The target is the lysozyme inhibitor LprI N-terminal domain-containing protein from Pseudoalteromonas.

Target sequence: MTKFFRLLFCAGLPLITLSTHAYELRECKPIQSNSPAEARQFIKCLDSNIETLDRERTIWIKKLVMDMEELEQDTGNTQLLPIIRRSLKHQDNYIEDSCRWRYLHKMPNSTKAAVAYKECKIRLYTRHIEDLKLSY

Starting minibinder: RLRRRRGLTPEEEDRLFAEFQRRREQVWLRLQRRLRERRQRGERGADDEEEAEIEAALERLFDIQVSGGMDFDDEMEEELEELEAL

Co-folded model of the target and the binder:
């Protein structure tokens, strides 16, 4: 019984995995009633998370472009950046269209439509950031 | 038209939010009805300009709902008033 306690002190090491927290999203309290206040606060929370993700995504895009500009200088490969920039534009269009139909699917309920759009943006921005973080 | 004043109470903001959502829903329903009725009559005329105007208005309605921030300002109110006038 007393020796069981000693095995747990290794699990008490840092609760922080710093490599997993380049950014933090807020936990949004779900809408539980027809209250305009709950809906407004939930949507504001989603918007705050989208803003955080947009900043993080922009940082990783800038890193990608800067790294590939350096590679172009070193190698003379003039084809790489145009393809990367086109891929980023297609990703933006995909995200927008993918979230736009989820909005339309909820109309005429304007609150549910906004929520569906914004939750979709959060999901797809998160996936794109995960992809951007992959090593070349 | 009530110009947005600084220092709105949280209750006033909640009422404005609910009002905007109802107004947006009514605009959307009206524009959808006009578009449906026009398409049912599409054989009578080649006036695609009205259909393009309705679809542009639906795009503007979408944009004011999904642009960042749910704070109701004079710009958002003005845009919604323009859409209601169509």
């Amino acid at each position: 019984m007393t020796k069981f306690f000693r095995l747990l002190f290794c699990a008490g090491l840092p609760l922080i995995t710093l490599s997993t927290h380049a950014y933090e999203l807020r936990e949004c309290k779900p809408i539980q009633s027809n209250s305009p206040a709950e809906a407004r606060q939930f949507i504001k929370c989603l918007d705050s998370n989208i803003e955080t993700l947009d900043r993080e995504r922009t940082i990783w895009i800038k890193k990608l472009v800067m790294d590939m500009e350096e590679l172009e200088q070193d190698t003379g490969n003039t084809q790489l950046l145009p393809i990367i920039r086109r891929s980023l534009k297609h990703q933006d269009n995909y995200i927008e269209d993918s979230c736009r139909w989820r909005y339309l699917h909820k109309m005429p309920n304007s609150t549910k439509a906004a929520v569906a759009y914004k939750e979709c943006k959060i999901r797809l921005y998160t996936r794109h950031i995960e992809d951007l973080k992959l090593s070349y | 038209r009530l110009r947005r004043r600084r220092g709105l109470t949280p209750e006033e903001e909640d009422r404005l939010f609910a009002e905007f959502q109802r107004r947006r829903e009514q605009v959307w329903l009206r524009l959808q009805r006009r578009l449906r009725e026009r398409r049912q009559r599409g054989e009578r005329g080649a006036d695609d300009e009205e259909e393009a105007e309705i679809e542009a208005a639906l795009e503007r309605l979408f944009d004011i709902q999904v642009s960042g921030g749910m704070d109701f300002d004079d710009e958002m109110e003005e845009e919604l008033e323009e859409l209601e006038a169509l």

All structures and binding outcomes here are computed, not measured.

## Trial 1

The binder receives isoleucine in place of Glu25, alanine in place of both Glu59 and Phe62, and methionine in place of Gln65. On the target, Glu25 contacts Pro108 and Ser110, Glu59 pairs with Arg100, Phe62 rests against Arg100, Tyr103 and Tyr117, and Gln65 meets Tyr103 and Ala114. These mutations are expected to weaken the complex greatly. No reliable pose emerges, perhaps because polar and aromatic anchors vanish together.

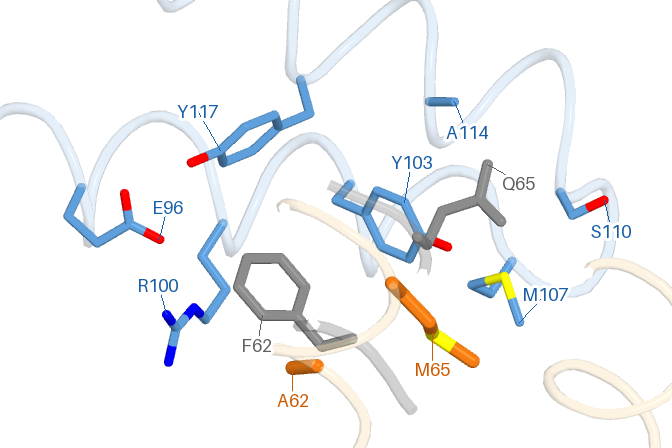
Methionine in place of Gln65 and alanine in place of Phe62 near target Arg100, Tyr103 and Tyr117, with old side chains gray, new ones orange and the target blue. In every panel, a dashed line is a polar contact in that particular model; only those that persist from model to model count as bonds in the text.

## Trial 2

Glutamine goes in place of Asp14, isoleucine of Glu25, tryptophan of Val66 and leucine of Asp71. Asp14 pairs with target Arg40, Val66 contacts Tyr103, Tyr117 and Lys118, and Asp71 grazes Lys44. Predicted binding shows a large loss relative to the working design, still the starting sequence. The pose is uncertain; lost charges or crowding by tryptophan could be responsible.

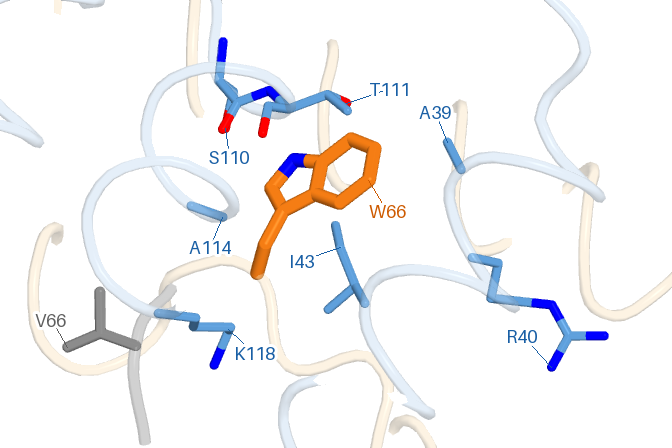
Tryptophan in place of Val66, overlaid on the earlier pose, with target Ile43, Ala114 and Lys118.

## Trial 3

Aspartate goes in place of Glu25 and histidine in place of Gln65, both neighbours of target Ser110. The prediction is essentially no change in binding, and the working design stands. Asp25 hydrogen-bonds to Ser110 but leaves Pro108, while His65 hydrogen-bonds to Tyr103 and Ser110. These bonds may offset packing lost here and elsewhere.

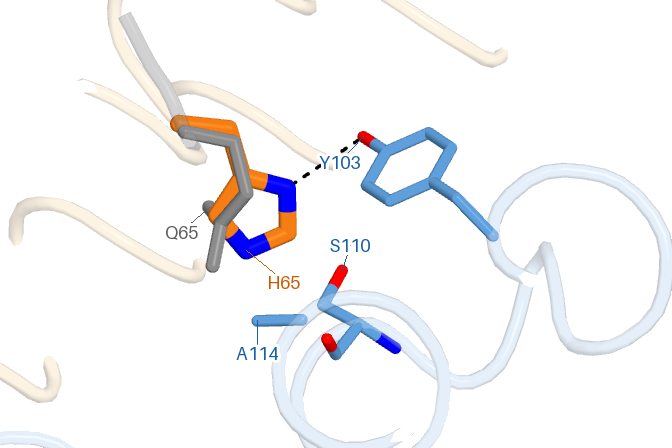
Histidine in place of Gln65 with target Tyr103, Ser110 and Ala114.

## Trial 4

Tyrosine goes in place of Glu13, glycine of Phe17, alanine of Arg24 and aspartate of Glu59. Glu13 and Glu59 pair with target arginines, Phe17 covers Pro36, Ala39, Arg40 and Ile43, and Arg24 hydrogen-bonds to Tyr103 and Ser110. Predicted binding strength shrinks. Asp59 keeps its salt bridge, but Tyr13 only packs, and Gly17 and Ala24 lose contact, which probably explains the decline.

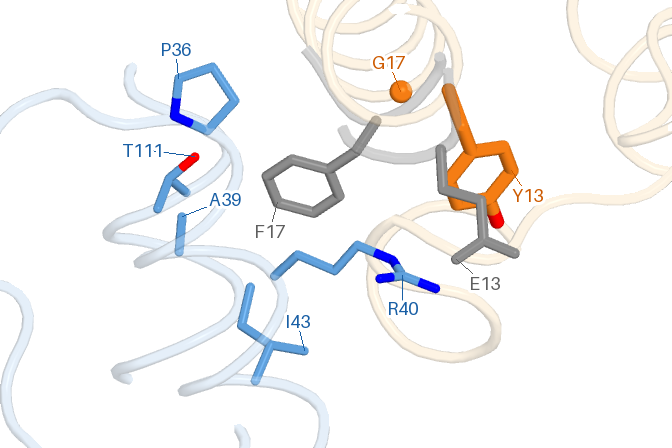
Glycine in place of Phe17 and tyrosine in place of Glu13 near target Pro36, Arg40 and Ile43.

## Trial 5

Leucine goes in place of Phe17, glutamine of Glu59, glutamate of Gln65 and asparagine of Asp71, which face target Arg40, Arg100, Tyr103 and Lys44 respectively. The complex is expected to weaken sharply. Leu17 only brushes Arg40, Gln59 trades a salt bridge for a hydrogen bond, Glu65 loses Ala114 and Asn71 disengages. Leucine may be a poor substitute for a broad, flat ring.

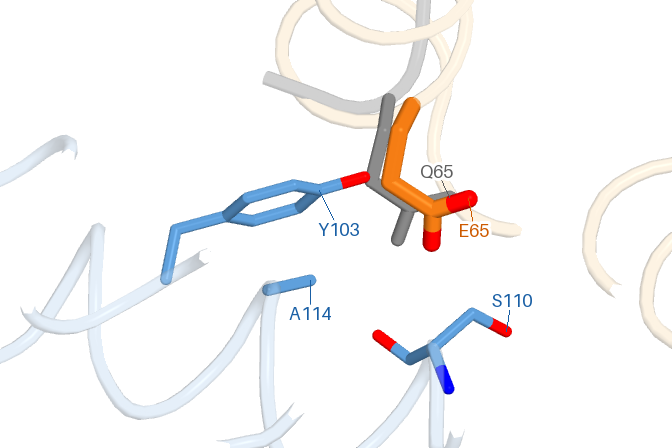
Glutamate in place of Gln65 with target Tyr103, Ser110 and Ala114.

## Trial 6

Phenylalanine goes in place of Asp14, valine of Leu29, alanine of Ser67 and tyrosine of Asp71. Both aspartates face basic target residues, Leu29 touches Pro108, and Ser67 has no lasting partner. Modelled binding falls far below that of the working design. No dependable pose results; aromatic rings plausibly suit Arg40 and Lys44 less well than acids do here.

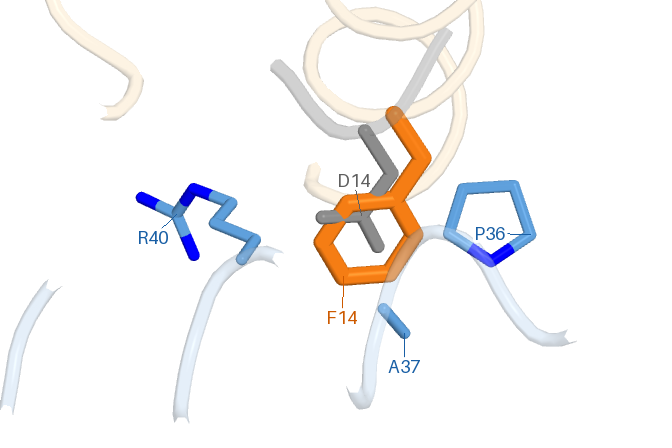
Phenylalanine in place of Asp14 with target Pro36, Ala37 and Arg40.

## Trial 7

Histidine goes in place of Phe17, which covers the target patch from Pro36 to Ile43, and valine in place of Glu25, which hydrogen-bonds to Ser110. The result is a much worse predicted binder. His17 hydrogen-bonds to Arg40 but abandons the nonpolar residues, and Val25 only skims the target. Each side chain seems mismatched to its surroundings.

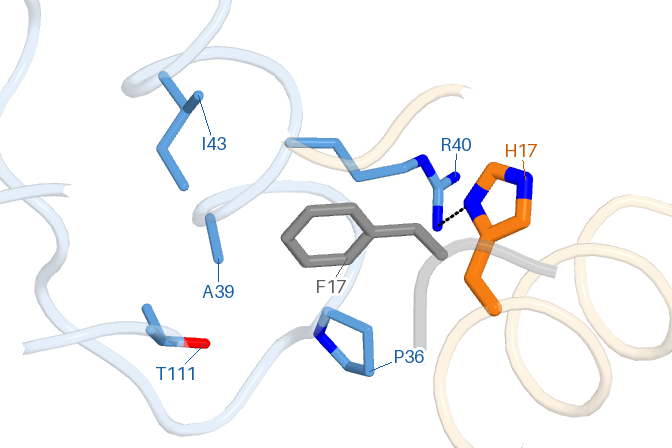
Histidine in place of Phe17 with target Pro36, Ala39, Arg40 and Ile43.

## Trial 8

Tyrosine goes in place of Phe17 and glutamate in place of Phe62, the rings lying against target Ile43 and Tyr103 respectively. Computed binding strength drops steeply, and the binder cannot be placed reliably. Both mutations bring polarity into packed surfaces, so either could be the cause.

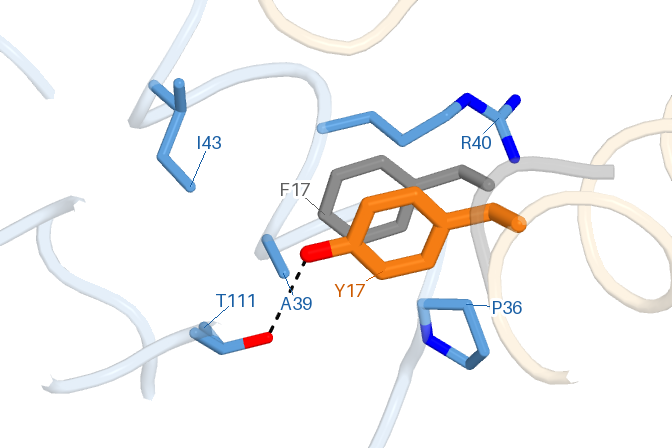
Tyrosine in place of Phe17 with target Pro36, Ala39, Arg40 and Ile43.

## Trial 9

Glutamate goes in place of Pro10, which grazes target Arg40, and valine in place of Met70, which touches Ile43. The pair is expected to strengthen the complex, and both mutations enter the working design. Glu10 forms a salt bridge with Arg40 as Glu13 loses its own, and Val70 packs against Arg40, Ile43 and Lys44. Better charge placement, broader packing or both may account for the gain.

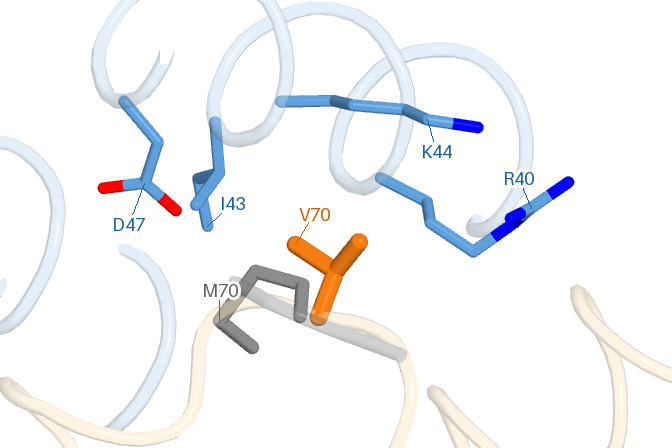
Valine in place of Met70 with target Arg40, Ile43 and Lys44.

## Trial 10

Valine goes in place of Gln21, serine of Phe62, asparagine of Gln65 and lysine of Gly69. Gln21 hydrogen-bonds to target Thr111, Phe62 and Gln65 share Tyr103, and Gly69 grazes Asp47. Predicted binding shows a loss against the working design. Val21 loses the hydrogen bond, Asn65 keeps its own, and Lys69 finds no partner. Ser62 hydrogen-bonds to Arg100 but leaves Tyr117, probably a poor exchange for an aromatic ring.

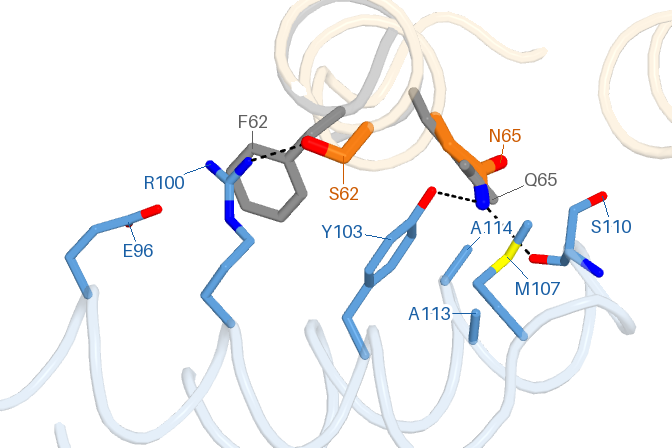
Asparagine in place of Gln65 and serine in place of Phe62 near target Arg100, Tyr103 and Ser110.

## Trial 11

Phenylalanine goes in place of Trp28, aspartate of Glu59, arginine of Asp63 and isoleucine of Gln65. Trp28 covers target Met107 and Pro108, Glu59 pairs with Arg100, Asp63 is unpartnered, and Gln65 hydrogen-bonds to Tyr103 and Ser110. The result is a better predicted binder, and all four are carried forward. Phe28 and Asp59 preserve the old contacts, Arg63 forms a salt bridge with Glu96, and Ile65 packs against Tyr103, Met107, Ser110 and Ala114. The added charge pair and nonpolar packing are likely contributors, though neither is tested alone.

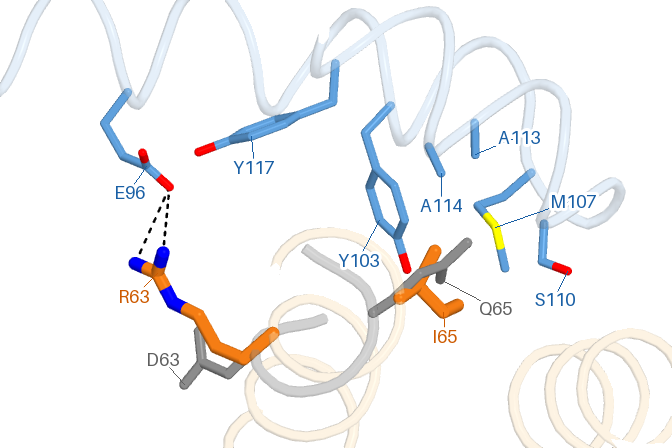
Isoleucine in place of Gln65 and arginine in place of Asp63 near target Glu96, Tyr103, Met107 and Ala114.

## Trial 12

Arginine goes in place of Glu13, which lies against target Arg40, and aspartate in place of Glu25, which contacts Pro108 and Ser110. Modelled binding strength declines. Asp25 keeps the hydrogen bonds but loses Pro108. Arg13 still touches Arg40, where like charges may repel, and the binder's Asp71 loses its salt bridge to Lys44.

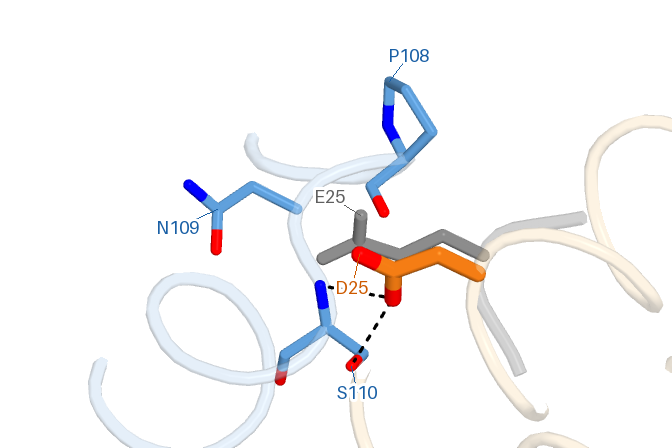
Aspartate in place of Glu25 with target Pro108, Asn109 and Ser110.

## Trial 13

Aspartate goes in place of Glu25, beside target Pro108, and glutamate in place of Asp71, which now pairs with Arg40 and Lys44. These mutations are expected to weaken the complex. Asp25 again misses Pro108, Glu71 loses both partners, and the binder's Arg63 releases Glu96. Length evidently matters alongside charge, perhaps mainly at position 71, since Asp25 is tolerated in trial 3.

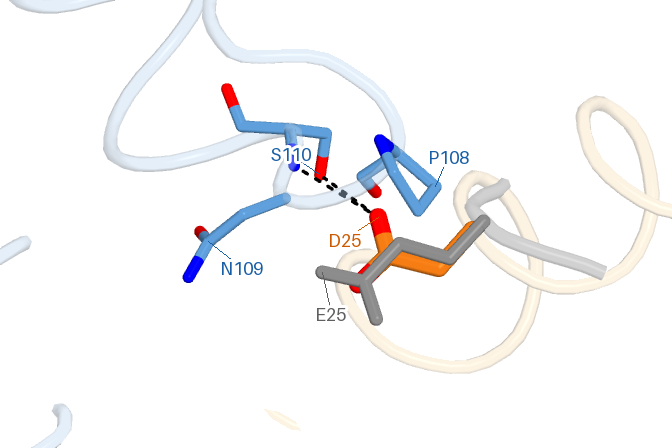
Aspartate in place of Glu25 beside the target's Pro108 to Ser110.

## Trial 14

Methionine goes in place of Glu25, serine of Phe28, lysine of Asp59 and arginine of Val66, which contact target Ser110, Met107, Arg100 and Tyr103 respectively. Computed binding suffers a large loss against the working design. Met25 retains Pro108, but Ser28 hardly reaches Met107, and Lys59 sets a positive charge against Arg100. Arg66 pairs with Glu96 as the binder's Arg63 lets go, so it probably offers little compensation.

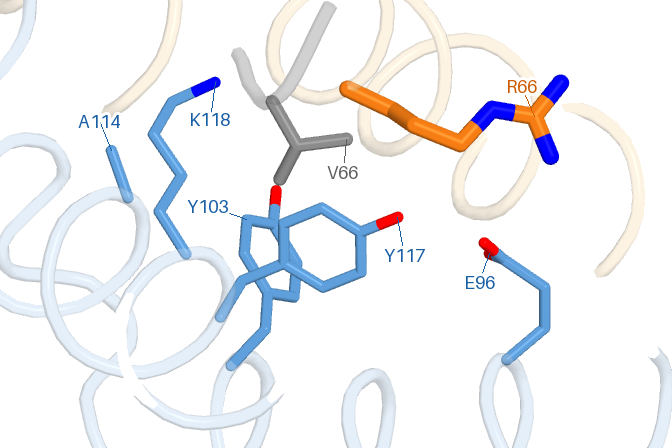
Arginine in place of Val66 with target Glu96, Tyr103 and Tyr117.

## Trial 15

Glutamine goes in place of Glu10, serine of Glu13, tryptophan of Asp14 and tyrosine of Phe28. The three acids surround target Arg40, while Phe28 covers Met107 and Pro108. The prediction is a far worse binder. Tyr28 keeps its contacts and Trp14 packs against Pro36 and Ala37, but the salt bridges from positions 10 and 14 disappear, the likeliest reason for the fall.

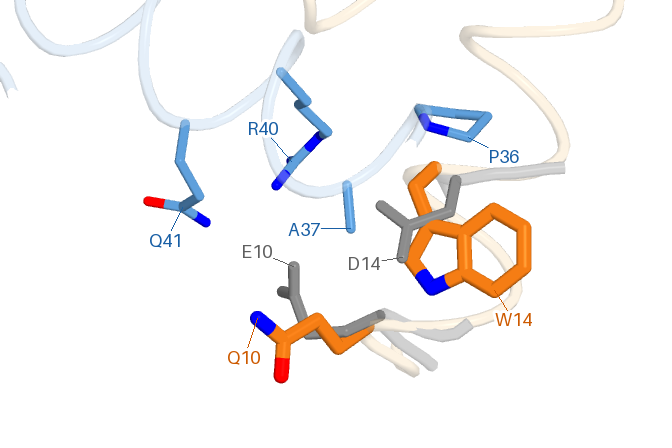
Tryptophan in place of Asp14 and glutamine in place of Glu10 near target Pro36, Ala37 and Arg40.

## Trial 16

Arginine goes in place of Phe28, which rests on target Met107 and Pro108, and alanine in place of Leu61, which grazes Tyr103. Predicted binding strength shrinks markedly, leaving no trustworthy pose. Arginine may suit this nonpolar patch badly, or alanine may loosen the binder's own helix packing.

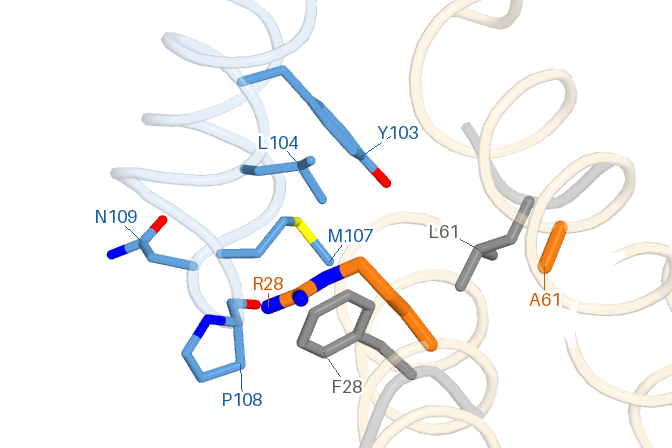
Arginine in place of Phe28 and alanine in place of Leu61, overlaid on the earlier pose, near target Tyr103, Met107 and Pro108.

## The resulting design

The best design overall comes from trial 11 and retains the mutations of trial 9. Its interface is confidently modelled, and it is predicted to bind better than the start.

Final sequence: RLRRRRGLTEEEEDRLFAEFQRRREQVFLRLQRRLRERRQRGERGADDEEEAEIEAALDRLFRIIVSGGVDFDDEMEEELEELEAL

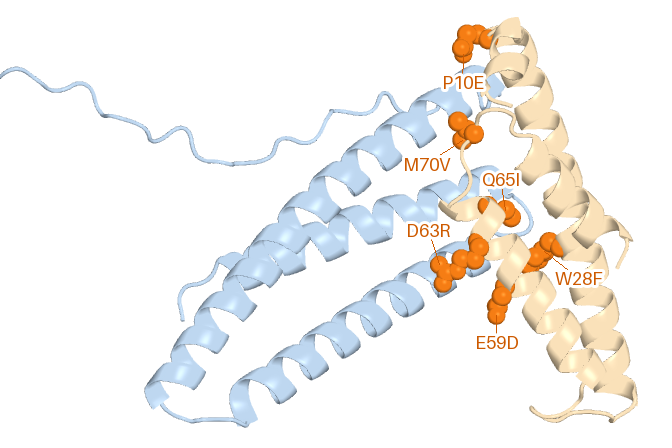
The final complex, with the target pale blue, the binder pale orange and side chains differing from the start as orange spheres.

The predictions favor a binder that surrounds nonpolar packing with complementary charges. Binder Phe17 and Val70 cover the target around Ile43, while Glu10, Asp14 and Asp71 pair with Arg40, the last also with Lys44. Phe62, Ile65 and Val66 gather on target Tyr103, flanked by an acid at position 59 for Arg100 and arginine at 63 for Glu96. An aromatic ring at 28 suits target Met107 and Pro108, and Gln21 and Glu25 supply hydrogen bonds around Ser110.

The predictions disfavor replacing Phe17 or Phe62, putting small polar or charged residues at 28, making position 25 nonpolar, lengthening Asp71, and neutralizing or reversing the acids that face the target's arginines. Because every trial combines mutations, these preferences remain inferences about individual positions.